Q: What surface does this minibinder cover on its target, a NUDIX domain-containing protein from Acetobacteraceae?

Target: MAGRVLRKSGQQFAAVPLAQQGDQVWIMLLTSRGTGRWVLPKGWAEQDLTGPEVAAKEAFEEAGLMGEVQPDSLGTYCYLKEMPQAQAVPCQVEVFAMWVDQQLDDWPERAQRVRQWFPLSEAATKVQEDDLRLLLESLAKQGRLQRPST

Starting binder: QLLSDALGRAMYNFVAAHLDELSDDELVAVLMQYRGQRARLTGLYARFIVEWVREREAERRARRDR

Backbone model:
């Protein structure tokens, strides 16, 4: 960490929404409300929800998705949240795989978001945040992301 | 594996029709029993749906009352 201080209120959780088509893995990204950049669905820690439960909630609200969120983290990335008067506030995002079972055609943030599936191998080229790009590159290179058998 | 638009609309419309009659726990229980899906909803997702419908319908009611 390049001299920044992470606070507890700076913790977010994200879903990595996945679908498998044969040997190909696809990821859903959605546009951020402010800048329109491709991002993962994510939100702040909540006292009564675990990280995977926050990830599930945000994927439902932002992208209209339901599915199986894996409890084991895939990793973390950081970004700087812009502050008008003061120094940037670093936010840590812990990410969880979510194998999508259902995709709603109407959902809470439908009017505010564009959602789109991309091949996992291409996802890093779509995002602009450096640490998110590195995370997505790492996931694509692991090569063995597969939906667990029930 | 994805829900059809008709099924998602049916769940929304059921919840919306019963918001004044059923508690959130009752609505969640009914959604978890809903047989129109290939897989059953978990309580977590049923709660997300109920909360969403209540918020959206409250907004619609507020607009009609203007």
């Amino acid at each position: 960490m390049a001299g920044r201080v992470l606070r507890k209120s700076g913790q977010q959780f994200a879903a990595v929404p996945l679908a498998q088509q044969g040997d190909q893995v696809w990821i859903m990204l959605l546009t951020s409300r402010g800048t329109g950049r491709w991002v993962l669905p994510k939100g702040w820690a909540e006292q009564d929800l675990t990280g995977p439960e926050v990830a599930a909630k945000e994927a439902f609200e932002e992208a209209g998705l339901m599915g199986e969120v894996q409890p084991d983290s895939l990793g973390t990335y950081c970004y700087l949240k812009e502050m008008p008067q003061a120094q940037a506030v670093p936010c840590q995002v812990e990410v969880f795989a979510m194998w999508v079972d259902q995709q709603l055609d109407d959902w809470p943030e439908r009017a505010q978001r564009v959602r789109q599936w991309f091949p996992l191998s291409e996802a890093a080229t779509k995002v602009q945040e450096d640490d998110l790009r590195l995370l997505l590159e790492s996931l694509a290179k692991q090569g063995r992301l597969q939906r667990p058998s029930t | 594996q994805l829900l059809s638009d008709a099924l998602g609309r049916a769940m929304y419309n059921f919840v919306a029709a019963h918001l004044d009659e059923l508690s959130d726990d009752e609505l969640v229980a009914v959604l978890m029993q809903y047989r129109g899906q290939r897989a059953r909803l978990t309580g977590l997702y049923a709660r997300f749906i109920v909360e969403w419908v209540r918020e959206r319908e409250a907004e619609r009611r507020a607009r009609r009352d203007r």

A: The binder's third helix lies against the target's helix from Glu53 to Phe60, the strand at Met66, and the loop from Asp106 to Pro108. Its N-terminus reaches the target's Gln102 and Asp105. All structures and outcomes here come from modelling, so binding is predicted rather than measured.

Q: How does the first trial fare, changing the binder's glutamine 1 to glutamate, tyrosine 45 to phenylalanine, phenylalanine 48 to valine and isoleucine 49 to methionine?

A: It is predicted to be very damaging, and no reliable binding arrangement emerges. Phenylalanine lacks the hydroxyl for Tyr45's hydrogen bond to the target's Gly67 backbone, and valine is much smaller than Phe48. Either could contribute.

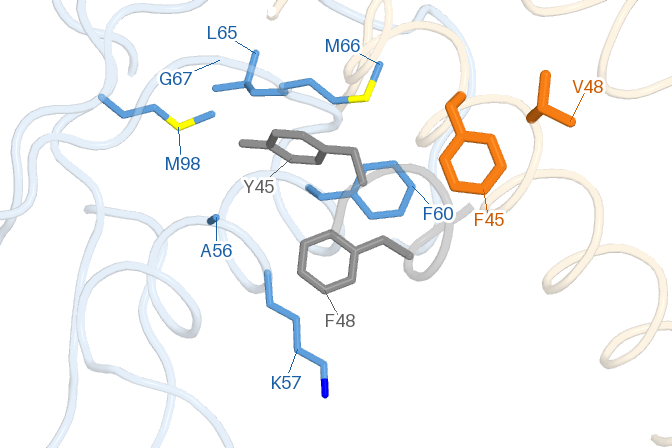
Tyrosine 45 to phenylalanine and phenylalanine 48 to valine, overlaid on the earlier pose near target Phe60 and Met66, with old side chains gray, new ones orange and target residues blue. Here and below, any dashes link polar atoms that lie close in one sampled model; the text follows the consensus of the predictions, so the two can differ.

Q: What about glutamine 1 to arginine, leucine 44 to glutamine, phenylalanine 48 to glutamate and arginine 56 to leucine?

A: This is a far poorer predicted binder, with its position unresolved. Polar groups replace hydrophobic ones at 44 and 48, and leucine cannot form Arg56's salt bridge to the target's Asp106.

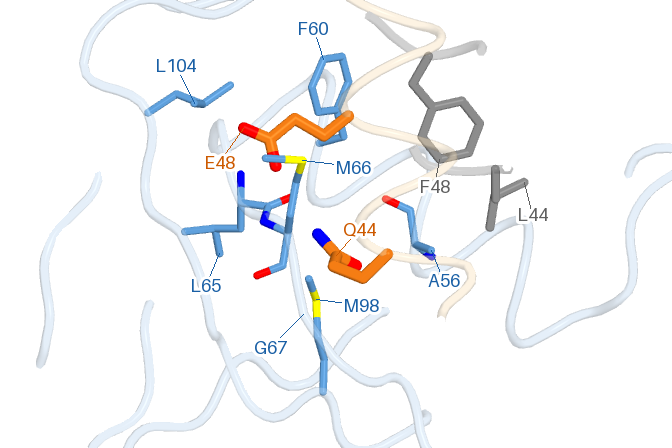
Phenylalanine 48 to glutamate and leucine 44 to glutamine, overlaid on the earlier pose near target Ala56 and Phe60.

Q: And aspartate 5 to proline?

A: That is expected to help, and it becomes the current lead. Asp5 sits against the target's Asp105, so removing its charge probably relieves repulsion. Pro5 makes no lasting contact, but the binder's Gly8 and Arg9 gain backbone hydrogen bonds to Asp105.

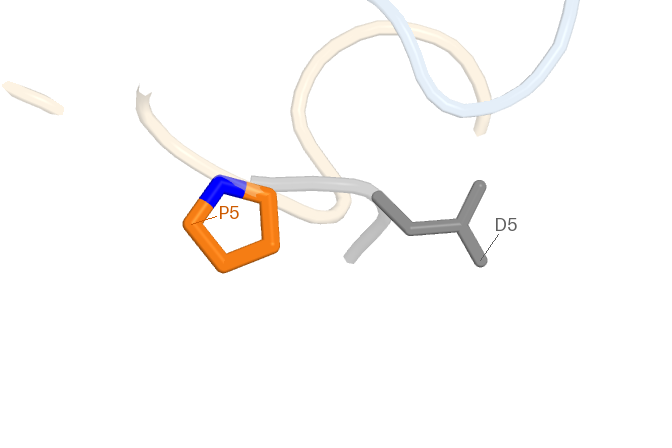
Aspartate 5 to proline, with the old binder overlaid on the new pose.

Q: What does phenylalanine 48 to glutamine do?

A: It is predicted to weaken binding greatly. Phe48 rests on the target's Ala56, Lys57 and Phe60. Glutamine adds a hydrogen bond to the Lys57 backbone but loses Ala56, suggesting that a polar bond cannot replace the ring's broad hydrophobic face.

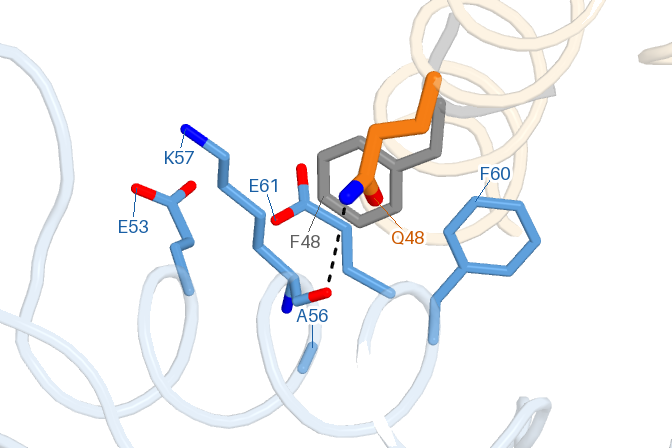
Phenylalanine 48 to glutamine beside target Ala56, Lys57 and Phe60.

Q: How about glycine 43 to proline?

A: The mutation is predicted to be advantageous and joins the current lead. Neither residue holds onto the target, and the binder's Leu3 loses its contact with Gln102, so contacts don't explain the gain. Proline may stiffen the start of the third helix.

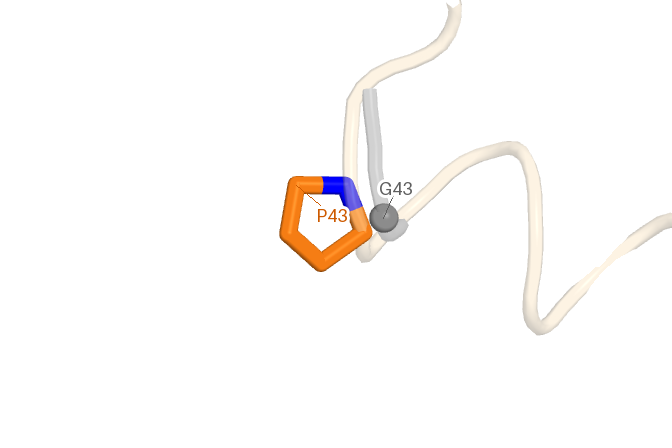
Glycine 43 to proline, with no target residue close enough to draw.

Q: What follows from arginine 9 to glutamine, tyrosine 45 to aspartate and phenylalanine 48 to asparagine?

A: They are predicted to destabilize the complex severely, leaving no trustworthy pose. Glutamine lacks the charge for Arg9's salt bridge to the target's Asp105, and small polar residues replace the rings that cover its Met66 and Phe60.

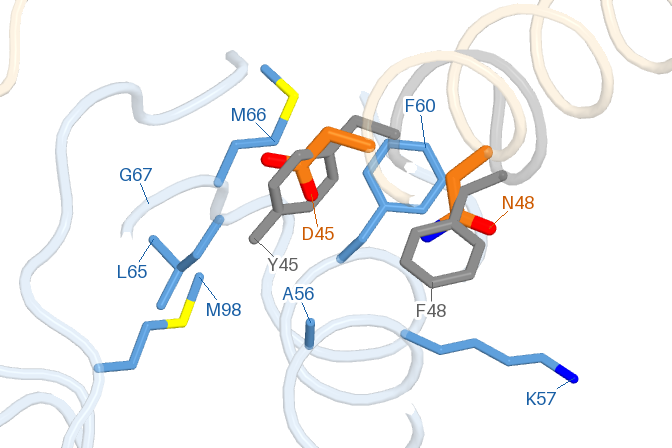
Tyrosine 45 to aspartate and phenylalanine 48 to asparagine near target Phe60 and Met66.

Q: And leucine 3 to phenylalanine, serine 23 to threonine, aspartate 25 to glutamate and isoleucine 49 to phenylalanine?

A: Together they are predicted to strengthen binding, giving a new current lead. Leu3 only grazes the target, whereas Phe3 nestles against its Ala19, Trp117 and Val100 to Gln103. Phe49 keeps Ile49's contact with Phe60 and also reaches Met66 and Leu104. Positions 23 and 25 stay off the interface, so the larger rings are the likely contributors, though neither is tested alone.

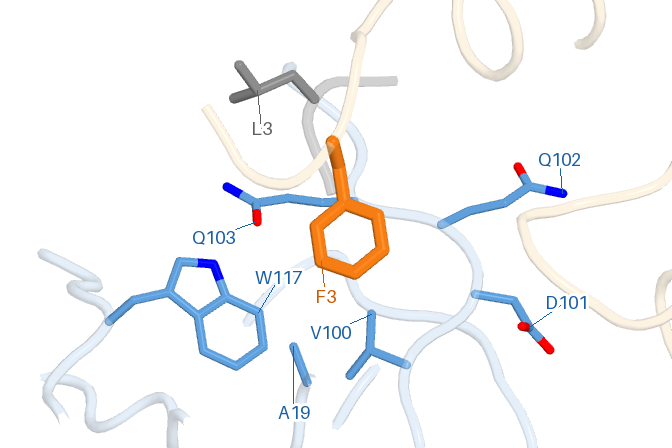
Leucine 3 to phenylalanine among target Ala19, Val100 and Trp117.

Q: What happens with glutamate 59 to arginine?

A: It is expected to hurt badly. Neither side chain engages the target, yet the binder's Leu2 loses Gln21 and Phe3 loses Ala19 and Trp117. Reversing the charge may disturb the arginine-rich helix, but local contacts offer no explanation.

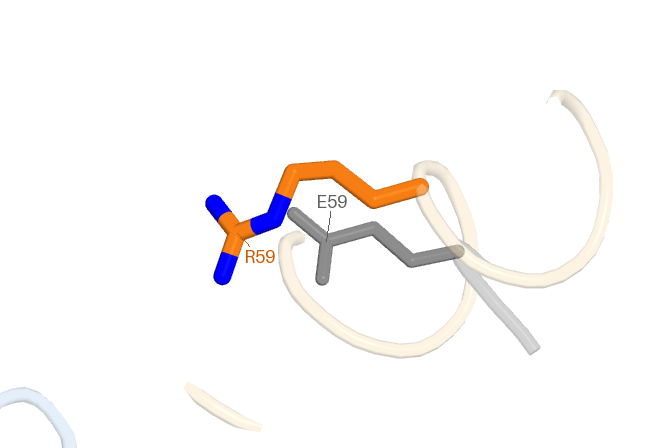
Glutamate 59 to arginine, with no target residue close enough to draw.

Q: How about glutamine 37 to isoleucine, phenylalanine 49 to valine and tryptophan 52 to leucine?

A: The variant is a much poorer predicted binder and has no dependable placement. In the current lead, Trp52 spans the target's Phe60 and Asp106 to Pro108. Shrinking both it and Phe49 plausibly leaves that surface underfilled.

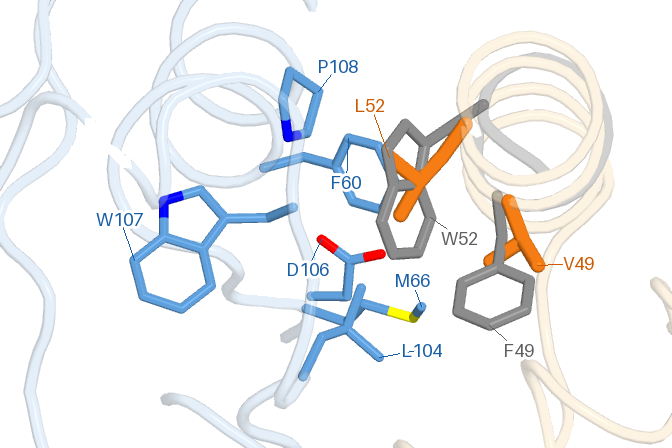
Tryptophan 52 to leucine and phenylalanine 49 to valine near target Phe60, Leu104 and Pro108.

Q: And asparagine 13 to alanine, leucine 22 to lysine and glutamate 59 to arginine?

A: A large weakening of binding is predicted. None of these positions contacts the target steadily, but the binder's Leu2 and Phe3 again lose packing. Arg59 is damaging alone in the predictions, so it could account for this.

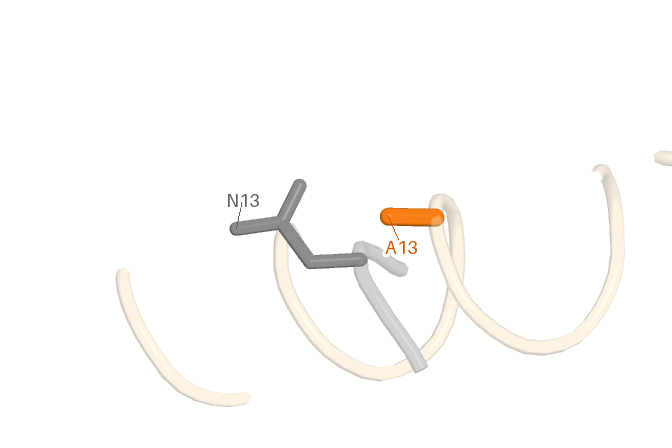
Asparagine 13 to alanine, with no target residue close enough to draw.

Q: What of proline 5 to glycine, tyrosine 45 to proline, phenylalanine 49 to leucine and aspartate 65 to arginine?

A: This set is expected to hurt. Of Tyr45's broad footprint on the target, Pro45 retains only Met66, while Leu49 keeps Phe60 but loses Met66 and Leu104. A new salt bridge from the binder's Arg35 to Glu68 apparently cannot compensate.

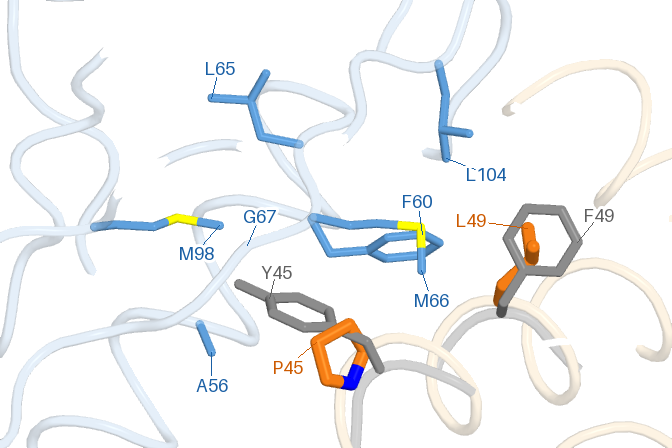
Tyrosine 45 to proline and phenylalanine 49 to leucine near target Phe60, Met66 and Leu104.

Q: How do glycine 36 to arginine, tyrosine 45 to valine and tryptophan 52 to tyrosine fare?

A: They are predicted to be highly damaging, and the pose becomes uncertain. Arginine may crowd the spot where Gly36 skims the target's Asp101 and Gln102, while both other mutations shrink interface side chains.

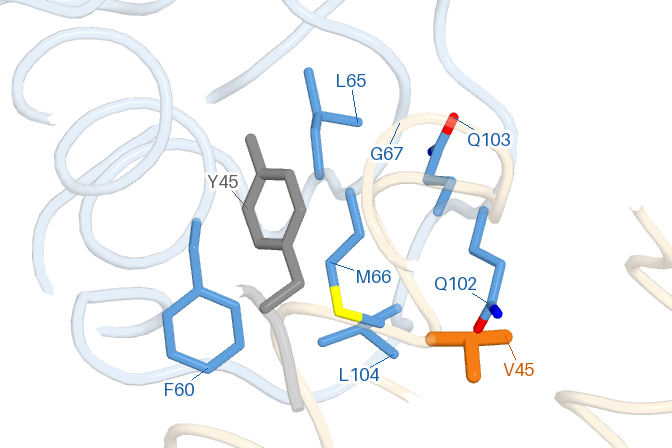
Tyrosine 45 to valine, overlaid on the earlier pose near target Phe60, Met66 and Gly67.

Q: And phenylalanine 3 to isoleucine, leucine 41 to lysine, tyrosine 45 to leucine and phenylalanine 48 to glutamine?

A: The predicted complex is strongly destabilized. Ile3 misses the target's Ala19 and Trp117, Lys41 leaves Met66, and both Leu45 and Gln48 lose Ala56. Given its effect alone, Gln48 may be sufficient.

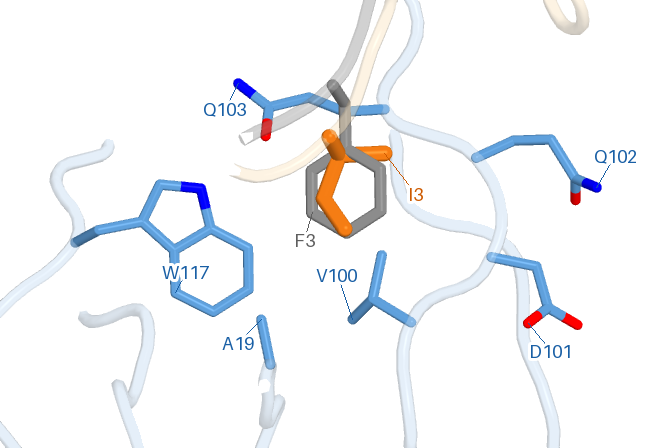
Phenylalanine 3 to isoleucine near target Ala19, Val100 and Trp117.

Q: What about tyrosine 34 to arginine, arginine 35 to tyrosine and tyrosine 45 to asparagine?

A: This is a better predicted binder and becomes the current lead. Asn45 covers less than Tyr45, but keeps the target's Met66 and hydrogen-bonds to the Gly67 backbone instead of Ala56's. Positions 34 and 35 form no stable contacts, although the binder's Ala39 now meets Gln102 and Arg40 gains a salt bridge to Asp101. The credit cannot be divided among the mutations.

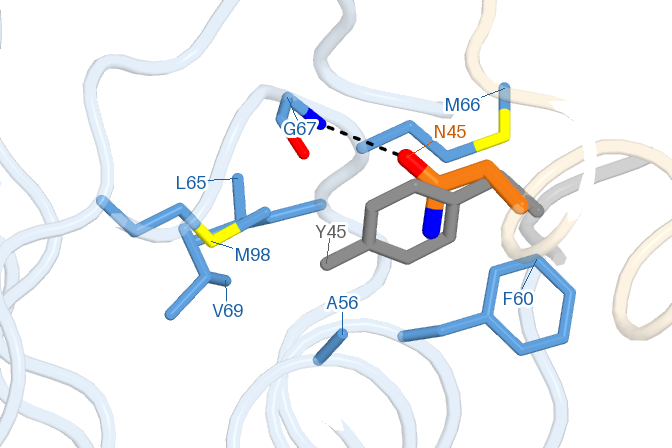
Tyrosine 45 to asparagine beside target Ala56, Met66 and Gly67.

Q: What comes of phenylalanine 3 to leucine, alanine 39 to valine and phenylalanine 48 to leucine?

A: They are expected to hurt considerably. Leu3 loses the target's Ala19 and Trp117, Leu48 loses Ala56, and Val39 merely brushes Gln102. Leucine is hydrophobic but seems to lack the rings' reach.

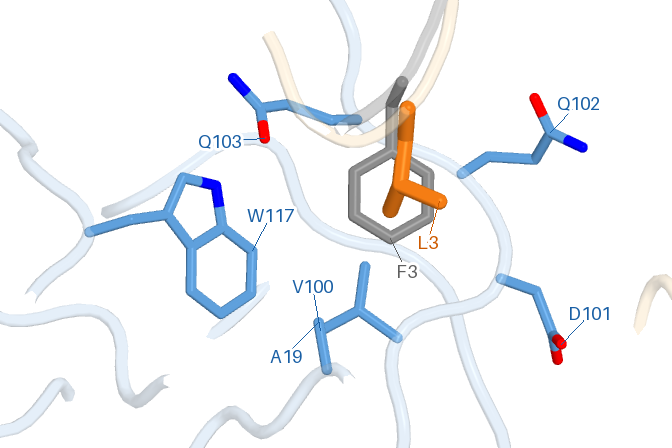
Phenylalanine 3 to leucine near target Ala19, Val100 and Trp117.

Q: And arginine 40 to tryptophan?

A: It is predicted to weaken binding sharply. Tryptophan still lies against the target's Asp101 but forfeits the salt bridge, and the binder's Leu2 loses Gln21, Trp26 and Trp117. The positive charge appears worthwhile despite the target's nearby Arg147.

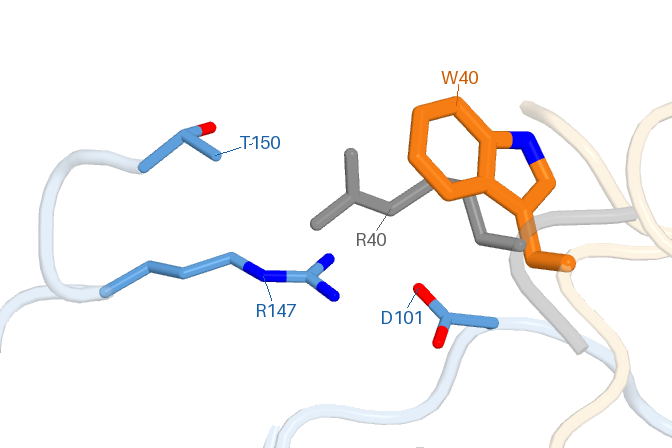
Arginine 40 to tryptophan near target Asp101 and Arg147.

Q: How about leucine 44 to asparagine, phenylalanine 48 to lysine and arginine 60 to lysine?

A: These are predicted to be severely damaging. Asn44 leaves the target's Glu53, Lys48 scarcely reaches Lys57 and Phe60, and Asn45 loses its bond to Gly67. Lost hydrophobic packing is the likeliest cause.

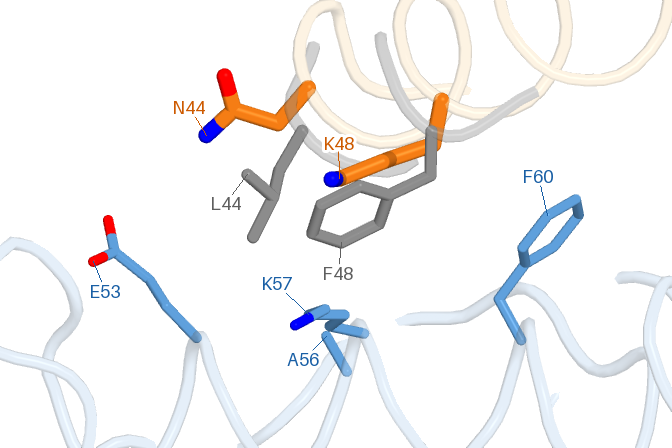
Phenylalanine 48 to lysine and leucine 44 to asparagine near target Glu53, Lys57 and Phe60.

Q: Which design is best overall?

A: The current lead, a far better predicted binder than the start, carries Phe3, Pro5, Thr23, Glu25, Arg34, Tyr35, Pro43, Asn45 and Phe49.

Its sequence is: QLFSPALGRAMYNFVAAHLDELTDEELVAVLMQRYGQRARLTPLNARFFVEWVREREAERRARRDR

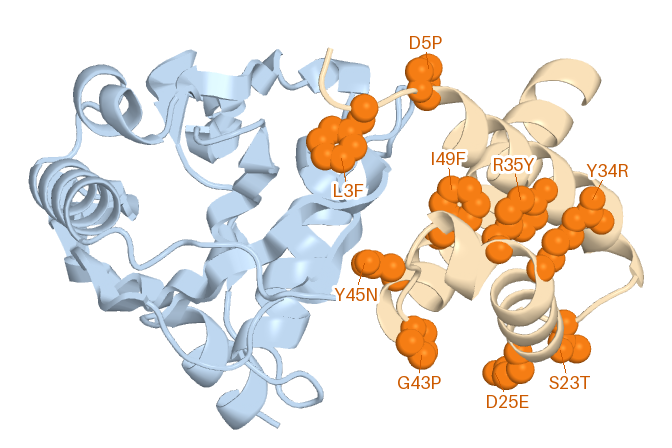
The final complex, with the target pale blue, the binder pale orange and side chains that differ from the start as orange spheres.

Q: What does this target want from a binder?

A: The predictions favor aromatic rings at binder positions 48, 49 and 52 around the target's Phe60, flanked by leucines at 41 and 44. The evidence is clearest for Phe48. They also favor Leu2 and Phe3 against the target's Trp117, Arg40 paired with its Asp101, and proline at 5 and 43. The binder's Arg9 and Arg56 pair with Asp105 and Asp106, though neither is tested alone. Position 45 accommodates tyrosine or asparagine, both able to donate a hydrogen bond to the target's backbone.

The predictions disfavor smaller or polar replacements for the rings at 3, 48, 49 and 52, an aspartate at 5 facing the target's Asp105, tryptophan at 40, and arginine at 59, even though that position lies off the interface.